# Substitutions in a nanobody against a bacterial DUF305 protein

The target is a bacterial protein containing a DUF305 domain, and the binder is a nanobody (VHH).

Target sequence: MRTSSLLVTLALGITILRTASPSNPEPTPDIALDQAMAAMHSAMAKIRCSGNPDADFARMMIPYHQGAIDMAKVELHFGKDLRLRRLAQEIIVTQQSEIQVMRAALEAYDLSSADPKRNNWCTP

Starting nanobody: QVQLQESGGGLVQAGGSLRLSCAKSGRTLRTRFMGWFRQAPGKEREFVAAIDGSTGATNYADSVKGRFTILRDKGMNTAYLQMNSLEPEDTAVYYCAALLYPPNDVFGEVFWGQGTQVTVSS

The two are predicted to dock like this:
């Protein structure tokens, strides 16, 4: 009886459930790299400089590292050069650990000391 | 849910050998790579070794090359780290990591084990 309900859905100009579907097409390599870069730039654009150079470094470098990690994942999905695939593996795991170091360092800073009214963004 | 479980750690004298295992369990995801990191007291976590799930190629940190060997079972559900000629500087918690992905996901996610202690006495 439940399978009959699904057939009716297919016949009637489908209302698609939002559940994860394995039918979504895989992006091409250039699109996947663009997605990684866009996510990185979007995250960096939201960052305001606090005036503390250690905190500002960590806040900017975390999304930058994530962008590099995502690009390395693209290499491992599409790439065939063994040297670059080895480097990509190292980038992913090493830079993820570096993100954890930077996050731990940021926990030591008082976010209330940052001036949210200052008009000095960390990005150009 | 996916879980990674390390085993095989312990106390060994310098010059000795240990074999670590990392078993993936739970939901079946494809393995992009599996590898090992270690963290010694007061130090940052460092890369040790990895094996590529697509090509079978291995890579190693310079500090362990020639002494450690990473191995896998068929299907990449278990990775092993054979550690020979152990030195006191190899003392650390050893963590397994895997990059796993569902169909049509170019990126995937990294999963970590809880770690296993390796202690090399002088």
């Amino acid at each position: 009886m439940r399978t009959s309900s699904l057939l009716v859905t297919l016949a009637l100009g489908i209302t698609i459930l939002r559940t994860a579907s394995p039918s979504n097409p895989e992006p091409t390599p250039d699109i996947a790299l663009d997605q990684a870069m866009a996510a990185m730039h979007s995250a960096m654009a939201k960052i305001r400089c606090s005036g503390n150079p250690d905190a500002d470094f960590a806040r900017m470098m975390i999304p930058y590292h994530q962008g590099a990690i995502d690009m390395a994942k693209v290499e491992l999905h599409f790439g065939k050069d063994l040297r670059l695939r080895r480097l990509a593996q190292e980038i992913i795991v090493t830079q993820q650990s570096e993100i954890q170091v930077m996050r731990a360092a940021l926990e030591a800073y008082d976010l209330s000391s940052a001036d949210p009214k200052r008009n000095n963004w960390c990005t150009p | 849910q996916v879980q990674l479980q390390e085993s095989g750690g312990g106390l060994v004298q310098a010059g000795g050998s240990l074999r670590l295992s990392c078993a993936k369990s739970g939901r079946t995801l494809r393995t992009r790579f599996m590898g090992w990191f270690r963290q010694a007291p007061g130090k940052e976590r460092e890369f040790v070794a990895a094996i590529d799930g697509s090509t079978g190629a291995t890579n190693y940190a310079d500090s362990v090359k020639g002494r450690f060997t990473i191995l896998r079972d068929k299907g990449m559900n278990t990775a092993y780290l054979q550690m020979n000629s152990l030195e006191p500087e190899d003392t650390a918690v050893y963590y397994c990591a895997a990059l796993l992905y569902p169909p049509n996901d170019v990126f995937g996610e990294v999963f970590w084990g809880q770690g296993t202690q390796v202690t090399v006495s002088s």

The site lay mainly on the target's helices from Lys73 to Ser97, where hydrophobic side chains mix with basic and polar ones. Numbering is sequential along each chain and follows no antibody scheme. All structures and binding effects here were computed, not observed.

## Trial 1: N59Y/L99Y/N104D

Binder Asn59 in CDR2 contacted target Arg86 and Gln89. In CDR3, Leu99 lay against target Lys73, and Asn104 grazed the target near Asn24. With these substitutions, the binder was predicted to grip far worse than the start. No reliable pose emerged to suggest which was responsible.

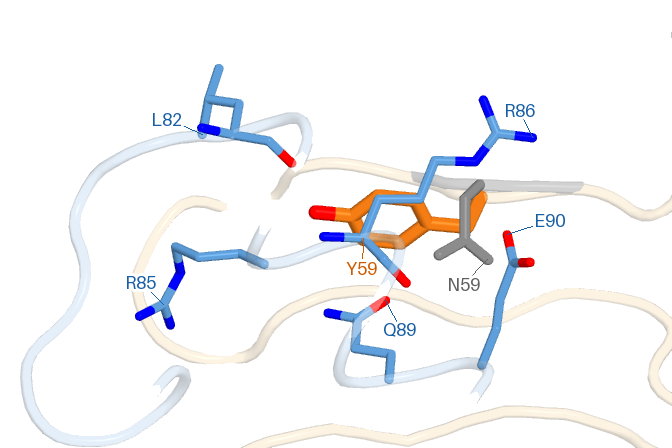
N59Y overlaid on the earlier pose near target Arg86 and Gln89, with the old side chain gray, the new one orange and target residues blue. In every panel, a dashed line is a polar contact in that particular model; the discussion ignores those that don't recur across predictions.

## Trial 2: R32S/A97K/G108E

Binder Arg32 in CDR1 touched target Leu76 and hydrogen-bonded to His77. In CDR3, Ala97 had no consistent contact, while Gly108's backbone bonded to target Lys73. As a result of the substitutions, much predicted affinity was lost. Placement became uncertain, perhaps because serine was too short or the loop needed glycine's flexibility.

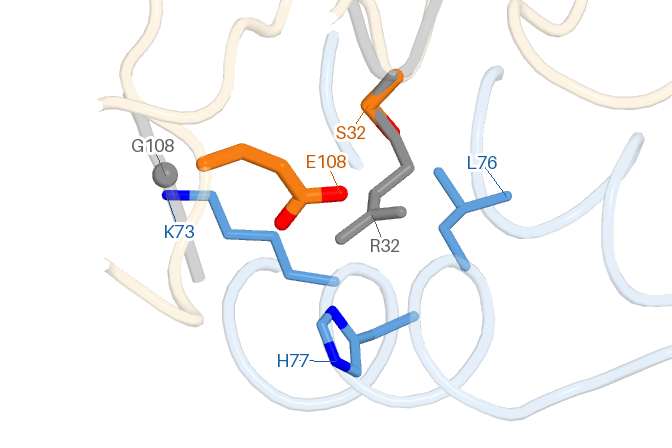
R32S/G108E overlaid on the earlier pose near target Lys73, Leu76 and His77.

## Trial 3: S54W

Binder Ser54 in CDR2 hydrogen-bonded to target Arg85. Modelled binding after S54W was far weaker, with no dependable pose. Tryptophan removed the hydroxyl and may have been too bulky for this spot.

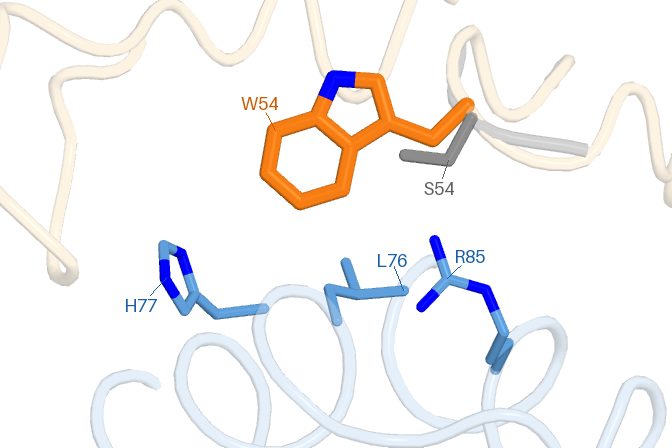
S54W overlaid on the earlier pose near target Leu76, His77 and Arg85.

## Trial 4: L99I/D105S/V106Q

In CDR3, Leu99 met target Lys73, Asp105 brushed target His77, and Val106 sat among target Pro27, Val74, His77 and Phe78. With these substitutions, the computed grip was far worse. The complex was unresolved, though polar glutamine in a largely hydrophobic patch is one possible cause.

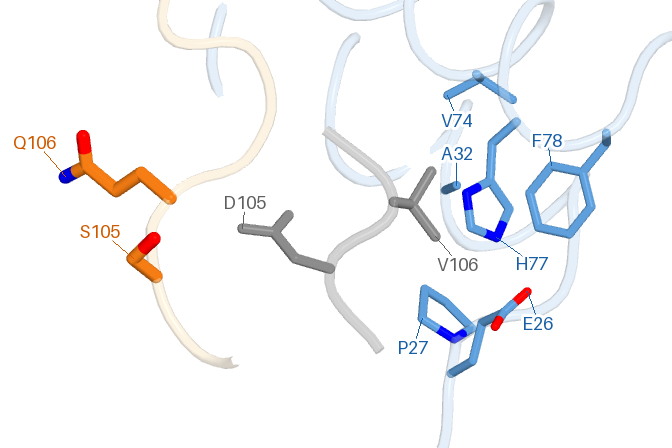
V106Q/D105S overlaid on the earlier pose near target Pro27, Val74, His77 and Phe78.

## Trial 5: D52I/D105Y/F107L

Binder Asp52 in CDR2 formed a salt bridge with target Arg85 and a hydrogen bond with Gln89. In CDR3, Asp105 skimmed target His77, and Phe107 contacted target Ala32, Asp70, Lys73 and Val74. Predicted affinity fell sharply, leaving no trustworthy pose. Isoleucine cannot make aspartate's polar bonds, but its effect was not isolated.

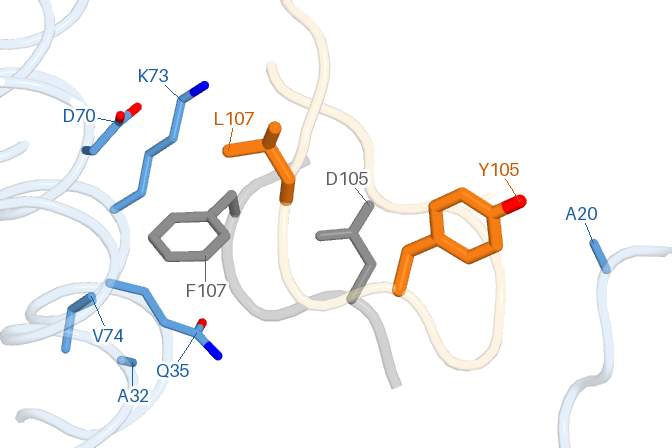
F107L/D105Y overlaid on the earlier pose near target Ala32, Lys73 and Val74.

## Trial 6: T55Y

Binder Thr55 in CDR2 rested on target Leu82 and Arg85. Expected binding after T55Y was about the same, so the start remained the running best. Tyrosine also reached target Lys80, but contacts shifted elsewhere, and losses such as binder Tyr60's backbone bond to target Arg86 may have offset that.

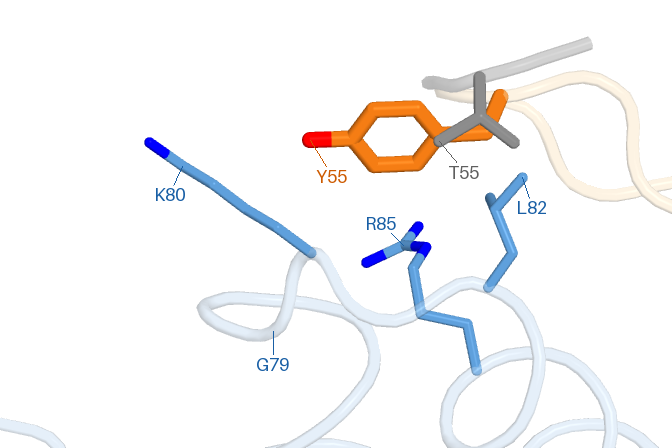
T55Y beside target Lys80, Leu82 and Arg85.

## Trial 7: F33K

Binder Phe33 in CDR1 lay across target Leu76, Gln89, Ile92 and Val93. With F33K, the binder was predicted to grip far worse and could not be placed reliably. Burying a charge on this mostly hydrophobic surface was probably costly.

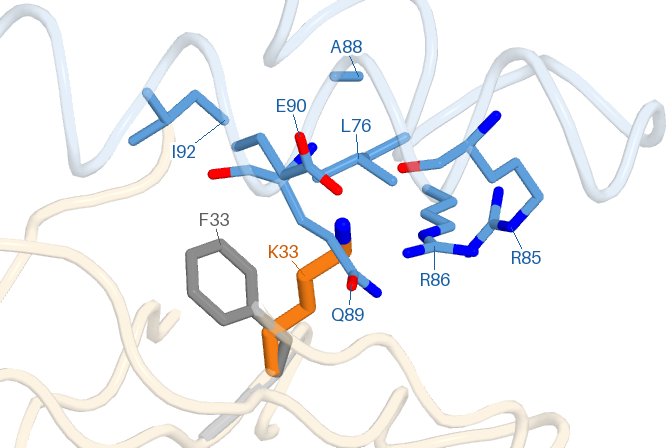
F33K overlaid on the earlier pose near target Leu76, Gln89 and Ile92.

## Trial 8: F107G

Binder Phe107 covered target Ala32, Asp70, Lys73 and Val74. As a result of F107G, computed affinity was lost. Glycine only grazed target Lys73, suggesting that the ring had supplied useful packing.

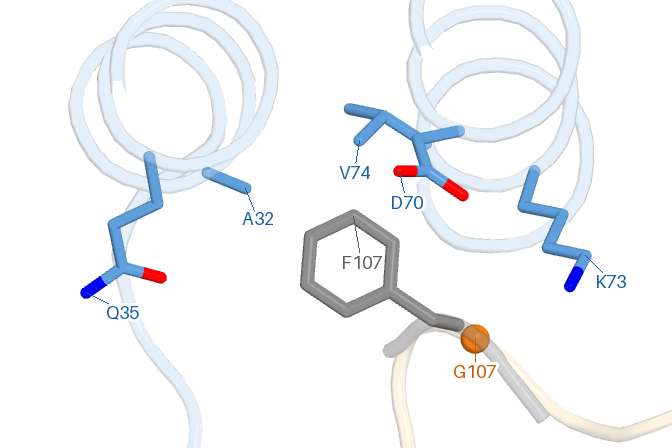
F107G beside target Ala32, Asp70, Lys73 and Val74.

## Trial 9: R32Y/N59D/V110L

Binder Arg32 contacted target Leu76 and His77, binder Asn59 met target Arg86 and Gln89, and Val110 in CDR3 touched target Gln96. Predicted binding after these substitutions was stronger, making this the running best.

Binder Tyr32 kept arginine's contacts, including the hydrogen bond. Binder Asp59 traded the bond to target Gln89 for a salt bridge with Arg86, and binder Leu110 added target Val93. Better charge matching and fuller hydrophobic packing could both have helped.

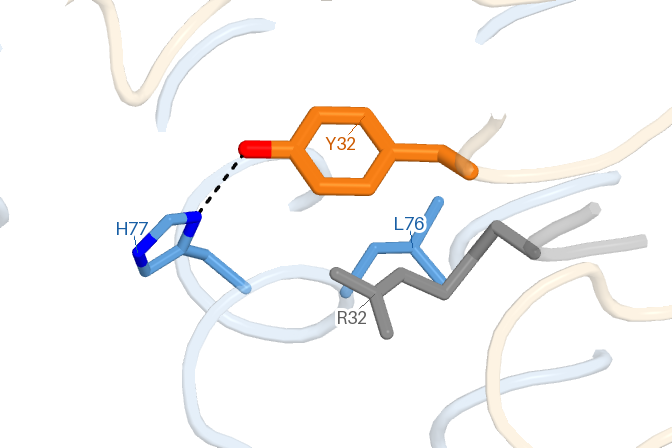
R32Y beside target Leu76 and His77.

## Trial 10: S54Q/T55Y/P103A

Binder Ser54 now only brushed target Arg85, binder Thr55 touched target Leu82, and Pro103 in CDR3 had no regular partner. With these substitutions, the modelled grip improved, and all were carried forward.

Binder Tyr55 spanned target Lys80, Leu82 and Arg85, and binder Ala57 joined it on Leu82. Binder Gln54 made only glancing contact, and Ala103 had no lasting partner. Since T55Y alone had been neutral, the gain may have depended on its companions or the changed background.

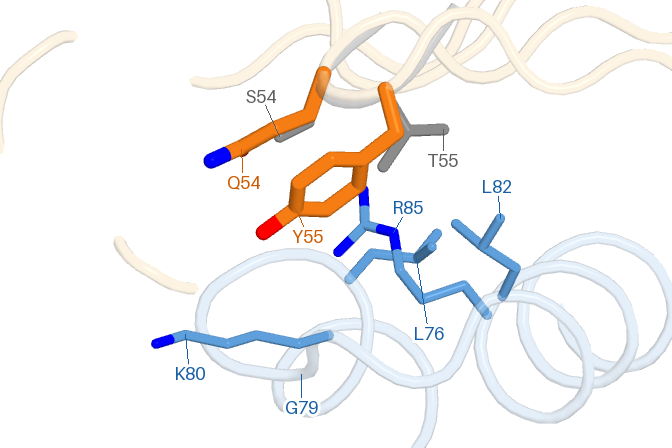
T55Y/S54Q beside target Leu76, Lys80, Leu82 and Arg85.

## Trial 11: Y101F/V106A/L110I

In CDR3, Tyr101 touched target His77, Val106 met target Pro27, Val74 and His77, and Leu110 lay on target Val93 and Gln96. The substitutions cost predicted affinity. Phenylalanine kept its contact, but alanine scarcely reached target Pro27 and isoleucine lost target Val93, so thinner hydrophobic packing was the likely cause.

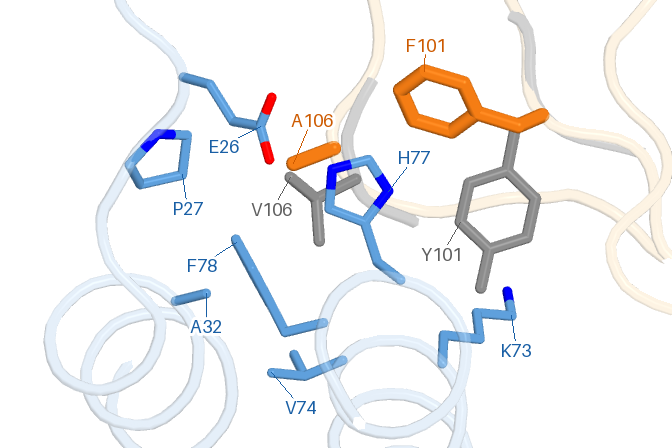
V106A/Y101F beside target Pro27, Val74 and His77.

## Trial 12: Y101N

Binder Tyr101 leaned on target His77. Computed binding after Y101N was stronger, and this became the running best. Asparagine made no persistent contact, but target His77 gained a hydrogen bond from binder Arg30 and packing from binder Phe107, while binder Val106 lost contacts. Removing the ring may have let its neighbours settle more favorably.

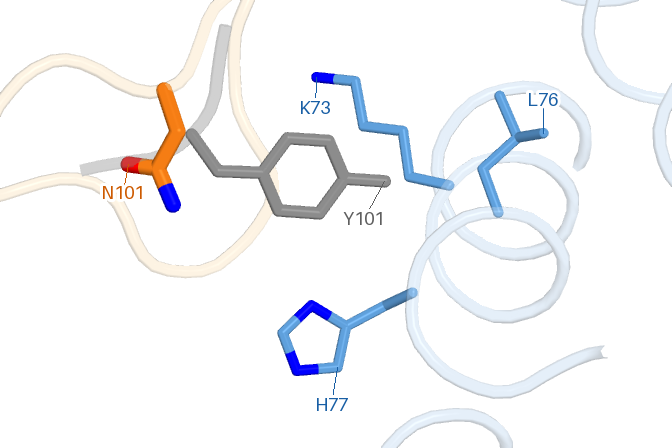
Y101N beside target Lys73, Leu76 and His77.

## Trial 13: A57N/V106W/F107W

Binder Ala57 in CDR2 touched target Leu82, binder Val106 skimmed target His77, and binder Phe107 sat among target Ala32, Lys73, Val74, His77 and Phe78. With these substitutions, the predicted grip was about the same, and the running best stood.

Binder Asn57 kept alanine's contact, Trp106 reached target Asn24 through Pro27, and binder Trp107 exchanged target Lys73 for Pro27. The contacts do not explain why the added surface brought no gain.

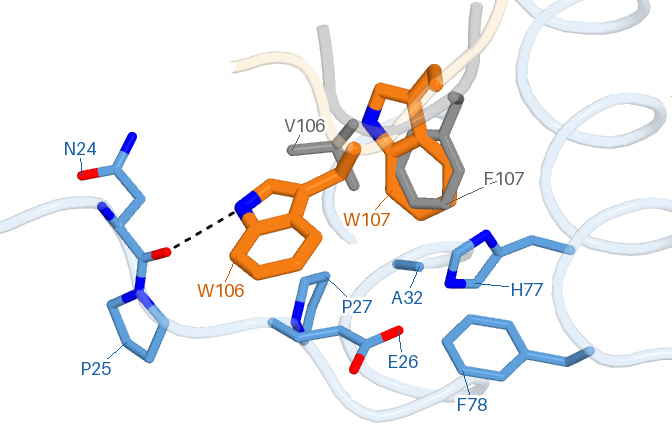
F107W/V106W beside target Asn24, Pro27, His77 and Phe78.

## Trial 14: R30K/F33M/D59P

Binder Arg30 in CDR1 bonded to target His77, binder Phe33 covered target Leu76, Gln89 and Val93, and binder Asp59 paired with target Arg86. As a result of the substitutions, much modelled affinity was lost. Lysine dropped the hydrogen bond, methionine missed target Leu76, and proline packed without a salt bridge. Any of these could have contributed.

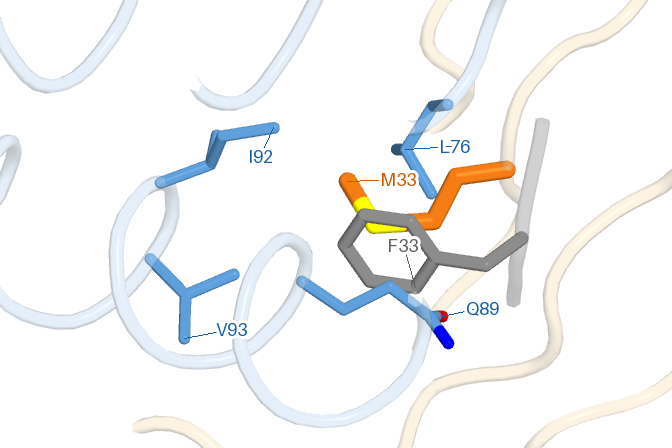
F33M beside target Leu76, Gln89 and Val93.

## Trial 15: Y55S

Binder Tyr55 lay over target Lys80, Leu82 and Arg85. Expected binding after Y55S was about the same, and tyrosine was retained. Serine hardly reached target Leu82, but binder Gln54 settled against target Arg85, possibly compensating.

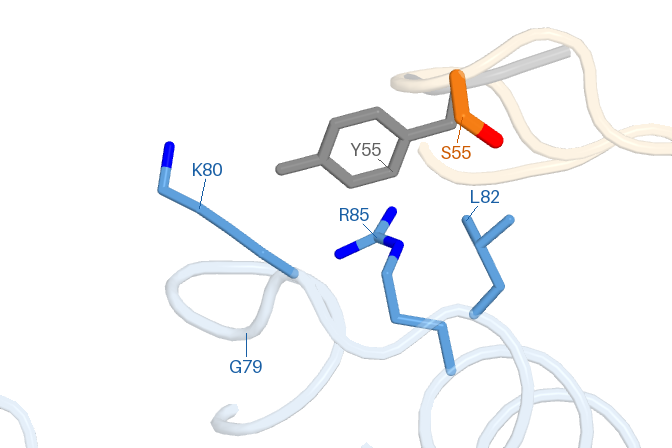
Y55S beside target Lys80, Leu82 and Arg85.

## Trial 16: D59E

Binder Asp59 formed a salt bridge with target Arg86. With D59E, the binder was predicted to grip about as well, and aspartate stayed. Glutamate kept the packing and the charge without the bridge, suggesting that this exact pairing was dispensable.

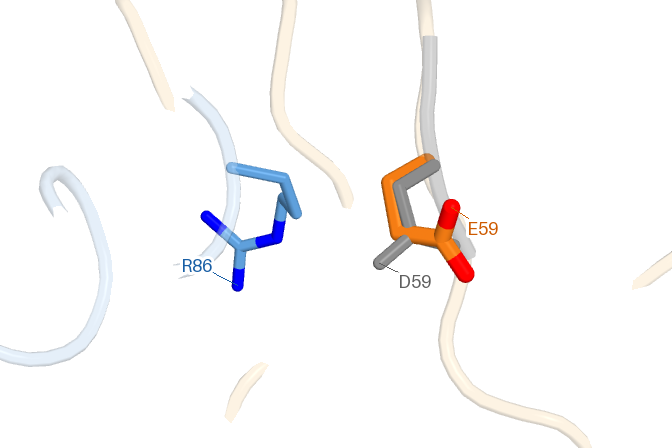
D59E beside target Arg86.

## Trial 17: D52R/D59N/F107N

Binder Asp52 and Asp59 paired with target Arg85 and Arg86 respectively, while binder Phe107 filled the patch around target Val74. Computed affinity dropped steeply, with no credible pose. Arginine facing arginine would probably repel, and the asparagines removed a favorable charge and a hydrophobic ring.

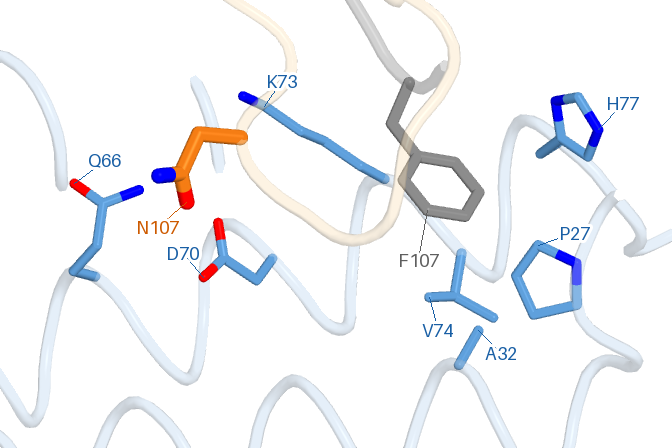
F107N overlaid on the earlier pose near target Ala32, Lys73, Val74 and His77.

## Trial 18: F33L/F107E/L110F

Binder Phe33 contacted target Leu76, Gln89 and Val93, binder Phe107 sat by target Val74 and Phe78, and binder Leu110 met target Ile92, Val93 and Gln96. Predicted binding after these substitutions was far weaker. The pose was uncertain, but a buried glutamate or poorly fitting hydrophobic replacements could explain the loss.

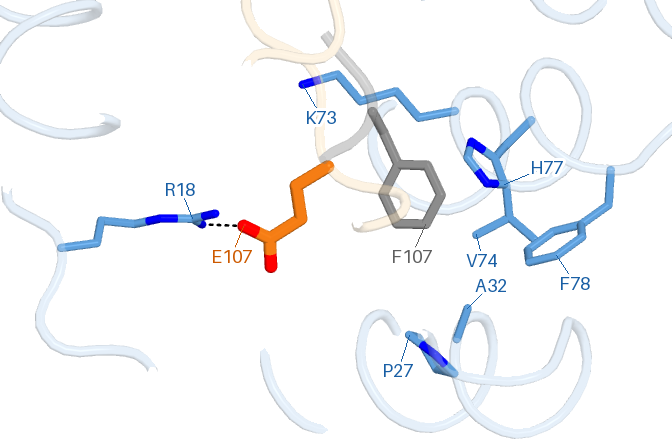
F107E with target Ala32, Lys73, Val74, His77 and Phe78.

## The final design and what this target wants

The overall best came from trial 12 and carried R32Y/S54Q/T55Y/N59D/Y101N/P103A/V110L. It was predicted to bind far better than the start, with a confidently modelled interface.

Final nanobody: QVQLQESGGGLVQAGGSLRLSCAKSGRTLRTYFMGWFRQAPGKEREFVAAIDGQYGATDYADSVKGRFTILRDKGMNTAYLQMNSLEPEDTAVYYCAALLNPANDVFGELFWGQGTQVTVSS

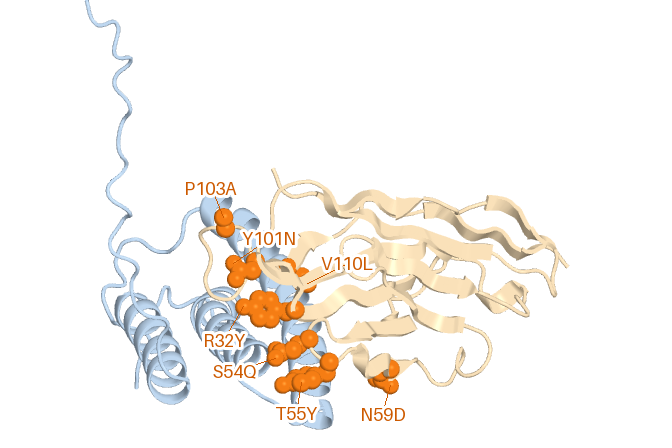
The whole final complex, with the target pale blue, the binder pale orange and side chains that differ from the start as orange spheres.

The predictions favor hydrophobic packing on the target's helices: binder Phe33 on target Leu76 and Val93, binder Phe107 by target Val74 and Phe78, and binder Leu110 on target Ile92 and Val93. The phenylalanines have the clearest support, since each was replaced alone.

Around this core, the predictions favor acidic binder residues at 52 and 59 facing target Arg85 and Arg86, hydrogen bonds from binder Arg30 and Tyr32 to target His77, and binder Gly108's backbone bond to target Lys73, although that evidence comes mostly from combined substitutions. Binder position 101 did better with asparagine than tyrosine, while 55 accepted small or aromatic side chains.

On the binder, the predictions argue against lysine at 33, tryptophan at 54 and stripping away the side chain at 107. More tentatively, they disfavor polar residues at 107 and losing the acid at 52.